The starting design was an 88-residue minibinder that laid one strand and two helices against its target, a putative Se/S carrier protein-like domain-containing protein from Bacillota.

Target sequence: MADPMPVTDYYVLFFSHTSGMALYEFVRQRGIRVRISPAPRAATSCCGMSLLVEQRELEAVKACIEVSGIEIDKIVLLPRQIDPMRHKFC

Starting binder sequence: SLAERIVSLTNEVFRRRGVRLVAELVKEGNDYVLYFYIIFSDGRIAPEPAYFIRVKKKDLSYFLKNLRLVLKELIENDLFKEIVKKHR

Co-folded model of the target and the binder:
Amino acid sequence: MADPMPVTDYYVLFFSHTSGMALYEFVRQRGIRVRISPAPRAATSCCGMSLLVEQRELEAVKACIEVSGIEIDKIVLLPRQIDPMRHKFC
Amino acid sequence: SLAERIVSLTNEVFRRRGVRLVAELVKEGNDYVLYFYIIFSDGRIAPEPAYFIRVKKKDLSYFLKNLRLVLKELIENDLFKEIVKKHR
Repeated sequence: MADPMPVTDYYVLFFSHTSGMALYEFVRQRGIRVRISPAPRAATSCCGMSLLVEQRELEAVKACIEVSGIEIDKIVLLPRQIDPMRHKFC
Repeated sequence: SLAERIVSLTNEVFRRRGVRLVAELVKEGNDYVLYFYIIFSDGRIAPEPAYFIRVKKKDLSYFLKNLRLVLKELIENDLFKEIVKKHR
């Protein structure tokens, strides 16, 4: 069911594009939903890319980071960027 | 070369998807940076890049392998769309 509470998005930041793609592939192979995204404006990113993770997937993604050993920079939290015209996201 | 392949593929994707961007790959030390420039409606190219992807030289082959996927995800991303739209 849809969550009635405000939805927050997390961005996993990386020191290299290669690490970002490696983690992306690792989590997707395990059926965990993540999206490739530009790094948020406030984040310092060496590579310009981040992974967008919804709140409900966050713990699973963190587990993947630990299991894989893939290096990340940090995880940052932002409120969902909601576009009323954005019906394609689903 | 890998560099030429990366630029060619990126610009092909932009043209096919109707995205008004042009890409340039620039060597910066041990890195390569793929810069994305806005193409204005009058054909002028923005003097500053709207976005970039930085890749280590040793990782160019891996980057090329995944490039179509990365570009597809970016083009469909709302933040990326706003970056491109803001310059129009």

The binder's third strand ran beside the target loop from Cys46 to Gly48, making hydrogen bonds to its backbone. The binder's second helix crossed a target helix bearing His17, Thr18, Met21 and Tyr24, then reached the target strand from Arg35 to Ser37. Hydrophobic side chains from the binder's third strand and its second and third helices gathered around target Pro38. All structures and binding outcomes here came from computed predictions, not measurements.

## Mutant 1: Tyr62Phe + Leu74Thr

As a variant of the starting design, Tyr62Phe + Leu74Thr was predicted to be a much weaker binder. Binder Tyr62 had rested on target Thr18 and Met21, and binder Leu74 on target Pro38, but the mutant could not be placed reliably. Either removing the tyrosine hydroxyl or putting a small polar side chain beside the proline could have been responsible.

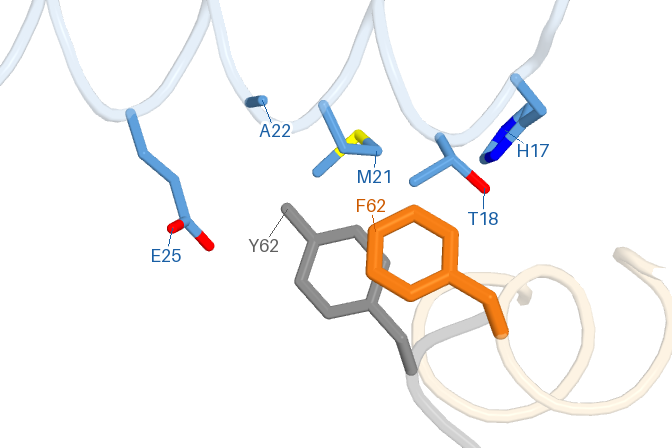
Tyr62Phe, with the old side chain in gray, the new one in orange, and target His17, Thr18, Met21, Ala22 and Glu25 in blue. Dashes in these pictures mark polar contacts in a single prediction; the text counts only contacts that most of the models share.

## Mutant 2: Asp59Asn + Phe63Tyr

With Asp59Asn + Phe63Tyr, the binder was expected to bind far worse than the starting design. Binder Asp59 had hydrogen-bonded to target Thr18, while binder Phe63 lay against target His17. No dependable complex emerged. Neutral asparagine may have been a poorer hydrogen-bond acceptor, or the added hydroxyl may have lacked room, but the two effects were not separated.

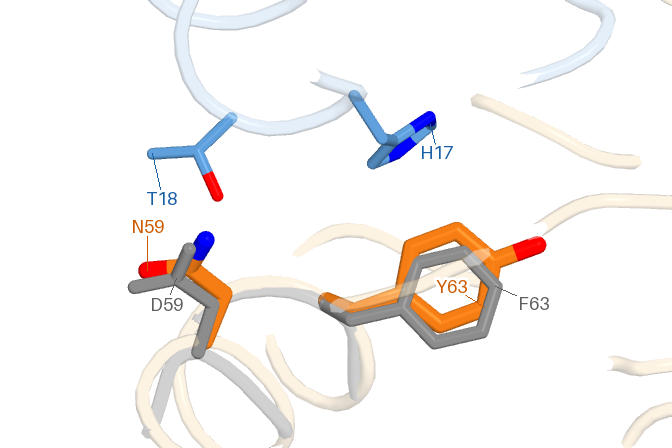
Asp59Asn + Phe63Tyr overlaid on the earlier design's pose, with target His17 and Thr18.

## Mutant 3: Glu76Lys

Glu76Lys on the binder left predicted binding about level with the starting design, which remained the current lead. The glutamate had only grazed target Arg35, and the lysine found no lasting partner. Binder Glu73 lost its salt bridge to Arg35 and binder Val55 lost touch with target His17, suggesting that neither contact was essential here.

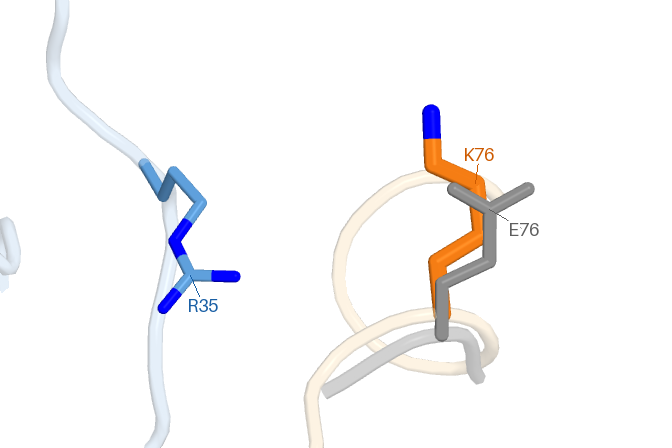
Glu76Lys beside target Arg35.

## Mutant 4: Arg54Leu

Built from the current lead, the Arg54Leu mutant was by far the weaker binder in the prediction. Binder Arg54 had lain along target Cys46 and Cys47, hydrogen-bonding to the backbone of the first and pairing backbone to backbone with the second. Leucine kept the main-chain groups, yet the binding mode became uncertain, which suggested that arginine's long, polar side chain mattered.

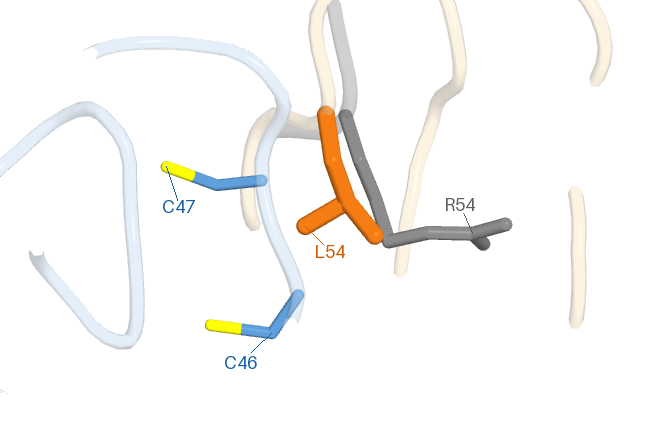
Arg54Leu with target Cys46 and Cys47.

## Mutant 5: Arg54Glu + Leu79Ile

The calculations indicated that Arg54Glu + Leu79Ile strongly disfavored complex formation relative to the current lead, leaving no convincing arrangement. One substitution reversed the charge beside target Cys46 and Cys47. The other moved the branch point of a side chain that had touched target Tyr11 and Pro38. Given Arg54Leu, losing the arginine may have been enough, so the effect of isoleucine stayed unknown.

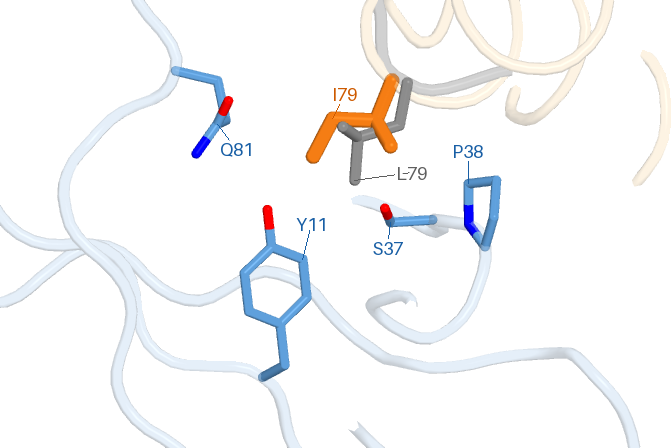
Leu79Ile overlaid on the earlier design's pose, with target Tyr11, Ser37, Pro38 and Gln81.

## Mutant 6: Glu82Thr

Against the current lead, Glu82Thr came out stronger in predicted binding. Binder Glu82, on the third helix, had sat near the similarly negative target Asp83, whereas threonine made no persistent target contact. The gain probably came from relieving repulsion, and it appeared even though binder Glu73 lost its salt bridge to target Arg35. This mutant became the current lead.

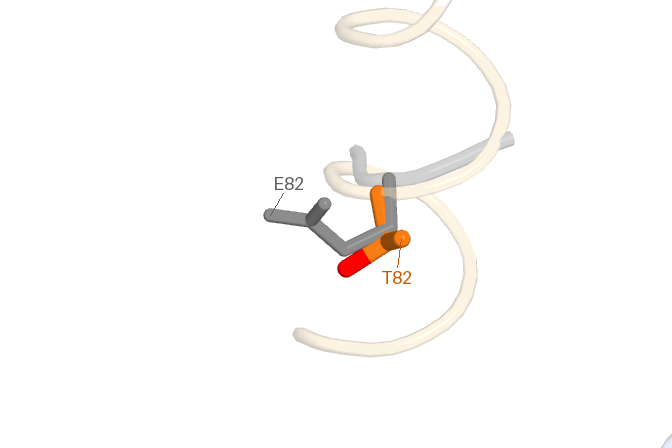
Glu82Thr, with no target residue close enough to be drawn.

## Mutant 7: Asn77Tyr

As a variant of the new lead, Asn77Tyr was a much weaker predicted binder. From the loop between the binder's second and third helices, Asn77 had hydrogen-bonded to target Ser37 and nestled against Ser37 and Pro38. Tyrosine leaned on target Arg35 instead, and the binder shifted. The ring was probably too large for a spot suited to a short amide.

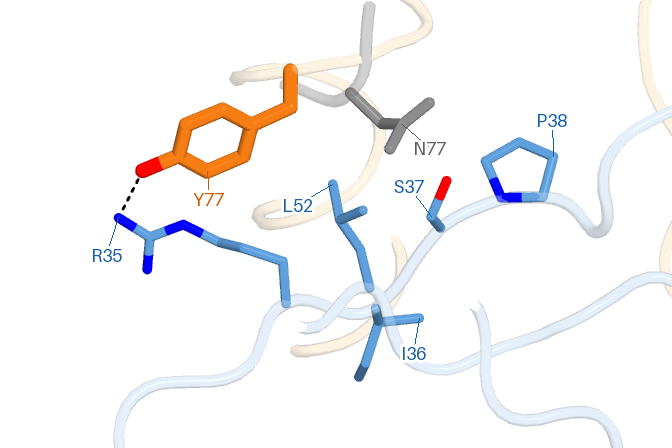
Asn77Tyr with target Arg35, Ile36, Ser37, Pro38 and Leu52.

## Mutant 8: Val70Ile + Phe80Tyr

Once Val70Ile + Phe80Tyr was introduced, the binder was predicted to bind far worse than the current lead and had no well-defined position. Binder Val70 had fitted among target His17, Met21 and Met49, and binder Phe80 against target Pro38. Both substitutions added bulk, and one added polarity, so crowding or a buried hydroxyl were plausible causes.

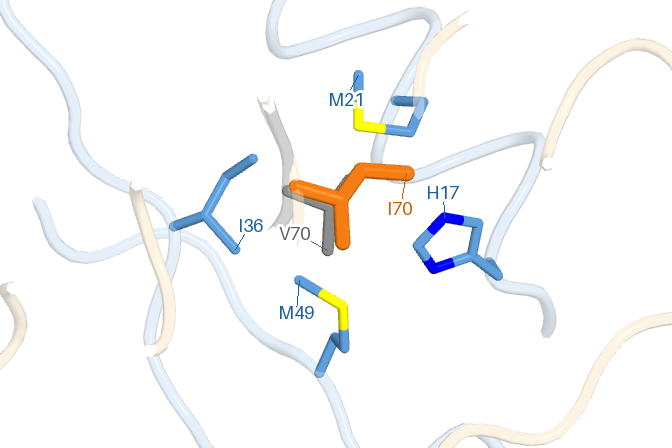
Val70Ile overlaid on the earlier design's pose, with target His17, Met21, Ile36 and Met49.

## Mutant 9: Asp59Leu + Asn77Ala

Asp59Leu + Asn77Ala on the binder sent computed binding sharply down from the current lead. Neither new side chain could make the former hydrogen bonds, from binder Asp59 to target Thr18 and from binder Asn77 to target Ser37. No trustworthy complex resulted. These polar contacts at opposite ends of the second helix may have helped align it, though their separate shares were unresolved.

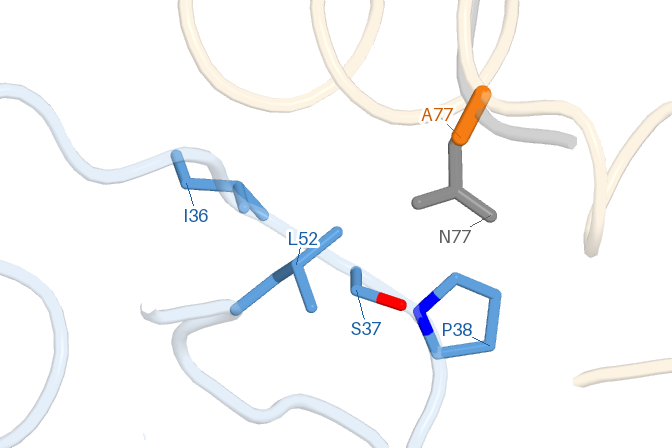
Asn77Ala overlaid on the earlier design's pose, with target Ile36, Ser37, Pro38 and Leu52.

## Mutant 10: Ser41Glu

The Ser41Glu mutant, built from the current lead, was predicted to be neither appreciably stronger nor weaker. This binder loop position made no sustained target contact with either side chain, which probably explained why the added charge mattered so little. The substitution was not kept.

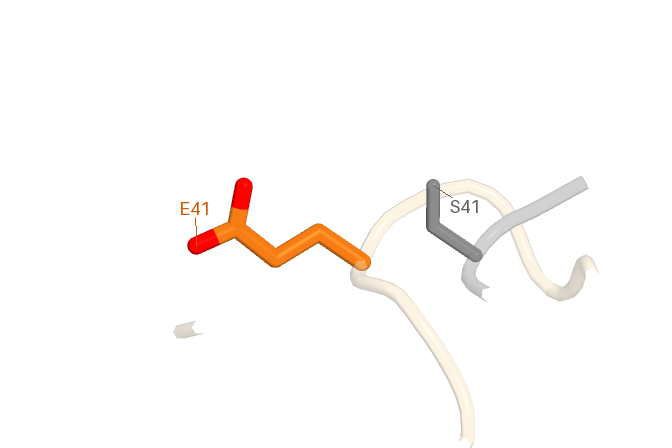
Ser41Glu, with no target residue near enough to appear.

## Mutant 11: Arg54Met

According to the calculations, Arg54Met made complex formation much less favorable than it was for the current lead. Binder Arg54 had still been hydrogen-bonded to the backbone of target Cys46 and Cys47, and the mutant could not be positioned with confidence. Methionine is long and flexible, so reach alone seemed insufficient without arginine's positive charge or hydrogen-bond donors.

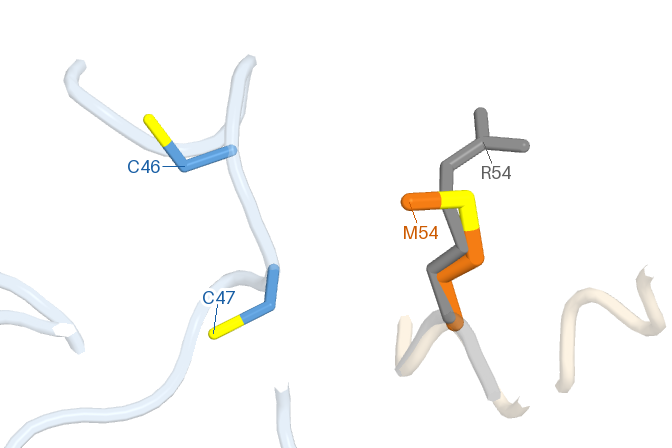
Arg54Met with target Cys46 and Cys47.

## Mutant 12: Glu73Arg

Compared with the current lead, Glu73Arg was far weaker in modelled binding. Binder Glu73 had touched target Ile36 and hydrogen-bonded to its backbone. Arginine replaced an acceptor with a larger donor and brought positive charge near target Arg35. Either change could explain why no reliable binding mode remained.

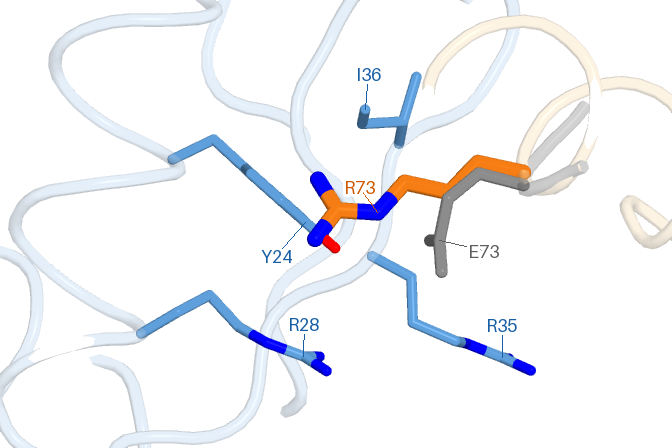
Glu73Arg overlaid on the earlier design's pose, with target Tyr24, Arg28, Arg35 and Ile36.

## Mutant 13: Leu69Ile

As a variant of the current lead, Leu69Ile was predicted to be a stronger binder. On the binder's second helix, leucine had touched target Tyr24, while isoleucine reached both Tyr24 and Met21. Farther along, binder Glu73 and Glu76 gained salt bridges to target Arg35. Branching closer to the backbone may have seated the helix better. Leu69Ile joined Glu82Thr in the current lead.

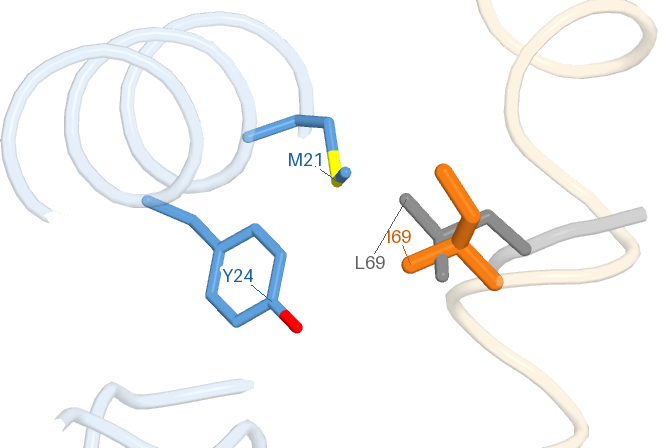
Leu69Ile with target Met21 and Tyr24.

## Mutant 14: Asn66Phe

With Asn66Phe, the binder was expected to bind much worse than the current lead. Binder Asn66, in the second helix, had touched target Met21, and phenylalanine reached target Glu25 as well. Binder Tyr62 gained a hydrogen bond to the backbone of target Ala22, and binder Val70 traded target His17 for Met21. Meanwhile, binder Glu73 and Asp78 lost their packing against target Tyr24 and Ile82, respectively. The ring may have gained local contact at the expense of the wider fit.

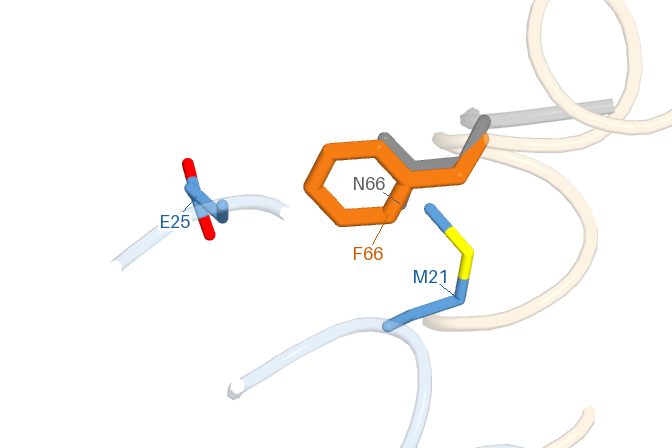
Asn66Phe with target Met21 and Glu25.

## Mutant 15: Lys72Asn + Leu79Val

Lys72Asn + Leu79Val on the binder raised predicted binding above the current lead. Binder position 72 had no regular target partner before or after. At position 79, valine kept leucine's contact with target Pro38 and added target Phe89. Binder Phe52 moved from target Gly48 to Cys46, and binder Tyr62 gained a hydrogen bond to the backbone of target Ala22. Some packing was lost, between binder Arg54 and target Cys47 and between binder Val70 and target His17.

The smaller valine may have allowed a closer fit, but removing the lysine's charge could also have helped. Both substitutions were carried forward.

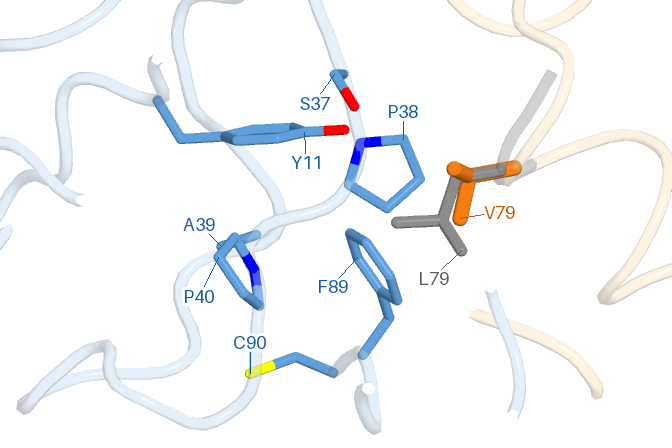
Leu79Val with nearby target residues, including Tyr11, Pro38 and Phe89.

## Mutant 16: Asn66Phe

The Asn66Phe mutant was rebuilt from the updated lead and was again much the weaker predicted binder. As before, the ring added target Glu25 to the existing Met21 contact. Binder Tyr62 lost a hydrogen bond to Glu25, binder Glu73 lost packing against target Arg35, and binder Phe52 slipped from target Cys46 back to Gly48. A bulky nonpolar group beside Glu25 may have disturbed that residue's polar pairing.

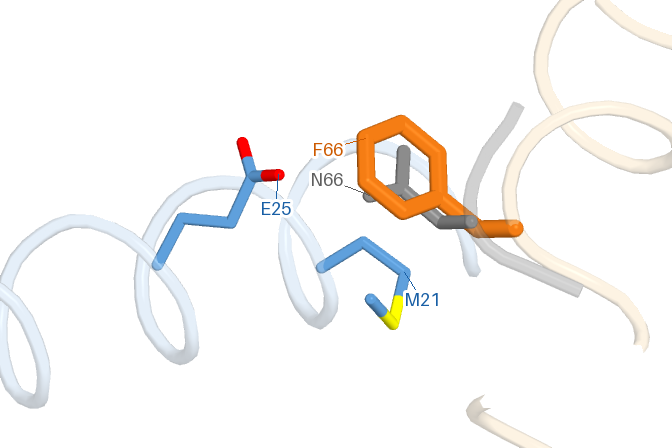
Asn66Phe beside target Met21 and Glu25.

## Mutant 17: Ser41Glu + Asn66Phe

The calculations indicated that Ser41Glu + Asn66Phe heavily disfavored the complex relative to the current lead. Binder Ser41 had lacked a stable target contact and binder Asn66 had rested on target Met21, while the mutant's placement was too uncertain to interpret. The earlier single substitutions pointed to phenylalanine as the likely cause, with no rescue from the glutamate.

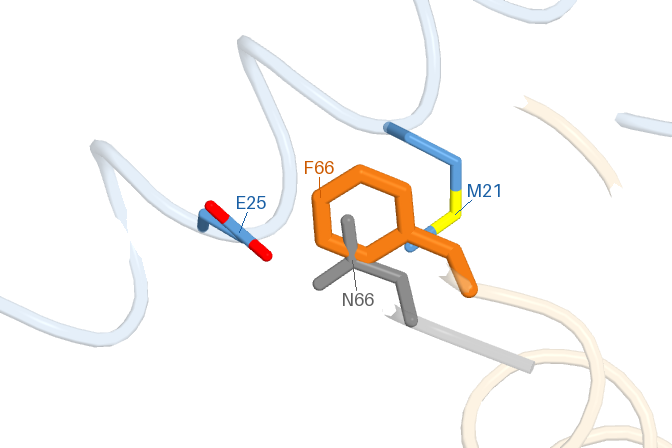
The Asn66Phe substitution with target Met21 and Glu25.

## Mutant 18: Glu73Asp + Glu76Asp

Set against the current lead, Glu73Asp + Glu76Asp was far weaker in computed binding. Binder Asp73 kept the hydrogen bonds to target Tyr24 and the Ile36 backbone, but lost the salt bridge to target Arg35 and the packing against Tyr24 and Arg35. Binder Asp76 gave up a glancing contact with Arg35. Binder Tyr51 also lost packing against target Gly48, and new contacts from binder Phe52, Arg54 and Val70 did not compensate. Since both charges were preserved, shorter reach was a likely explanation, although neither substitution was tested alone.

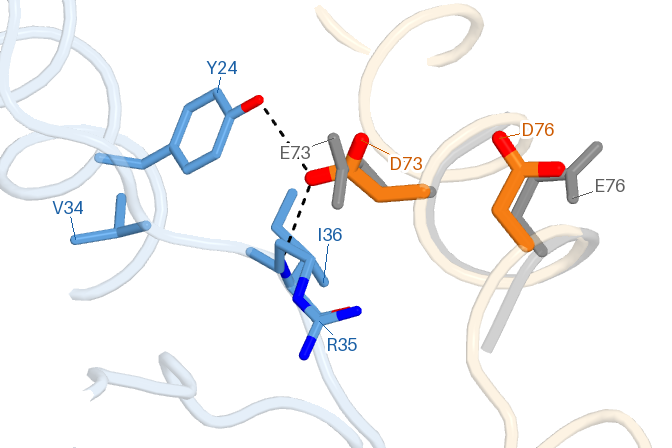
Glu73Asp + Glu76Asp with target Tyr24, Val34, Arg35 and Ile36.

## What the predictions favored

The best design overall was mutant 15, carrying Leu69Ile + Lys72Asn + Leu79Val + Glu82Thr. It was predicted to bind far better than the starting design, with a confidently modelled interface.

Final binder sequence: SLAERIVSLTNEVFRRRGVRLVAELVKEGNDYVLYFYIIFSDGRIAPEPAYFIRVKKKDLSYFLKNLRIVLNELIENDVFKTIVKKHR

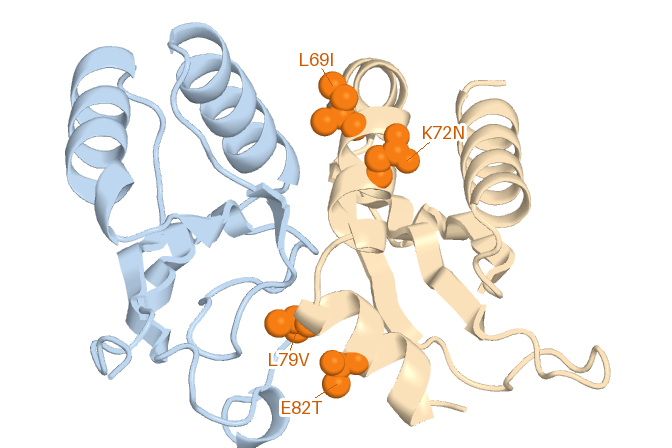
The final complex, with the target in pale blue, the binder in pale orange, and side chains that differ from the start as orange spheres.

Along the target loop from Cys46 to Gly48, the predictions favored a binder strand that hydrogen-bonded to the backbone through Tyr51 and Arg54, with arginine preferred over leucine or methionine. Against the target helix, the best design used binder Ile53, Val55 and Phe63 to cover His17, Asp59 to pair with Thr18, and Tyr62 to both pack and hydrogen-bond. Compact asparagine suited binder position 66, and isoleucine outperformed leucine at 69.

At the target strand, the favored binder residues were Glu73, long enough to span target Tyr24, Arg35 and Ile36, and the small polar Asn77 beside target Ser37. Target Pro38 sat in a hydrophobic cluster of binder Tyr51, Leu74, Val79, Phe80 and Ile83. Neutral threonine was preferred to glutamate at binder position 82.

The predictions argued against large rings at binder positions 66 and 77, a positive charge at 73, and shortening the acids at 73 and 76 together. Paired substitutions also gave reason for caution about replacing Asp59 or adding hydroxyls around target Pro38. Overall, they favored keeping the polar contacts, removing like-charge repulsion, and refining hydrophobic shape without adding bulk.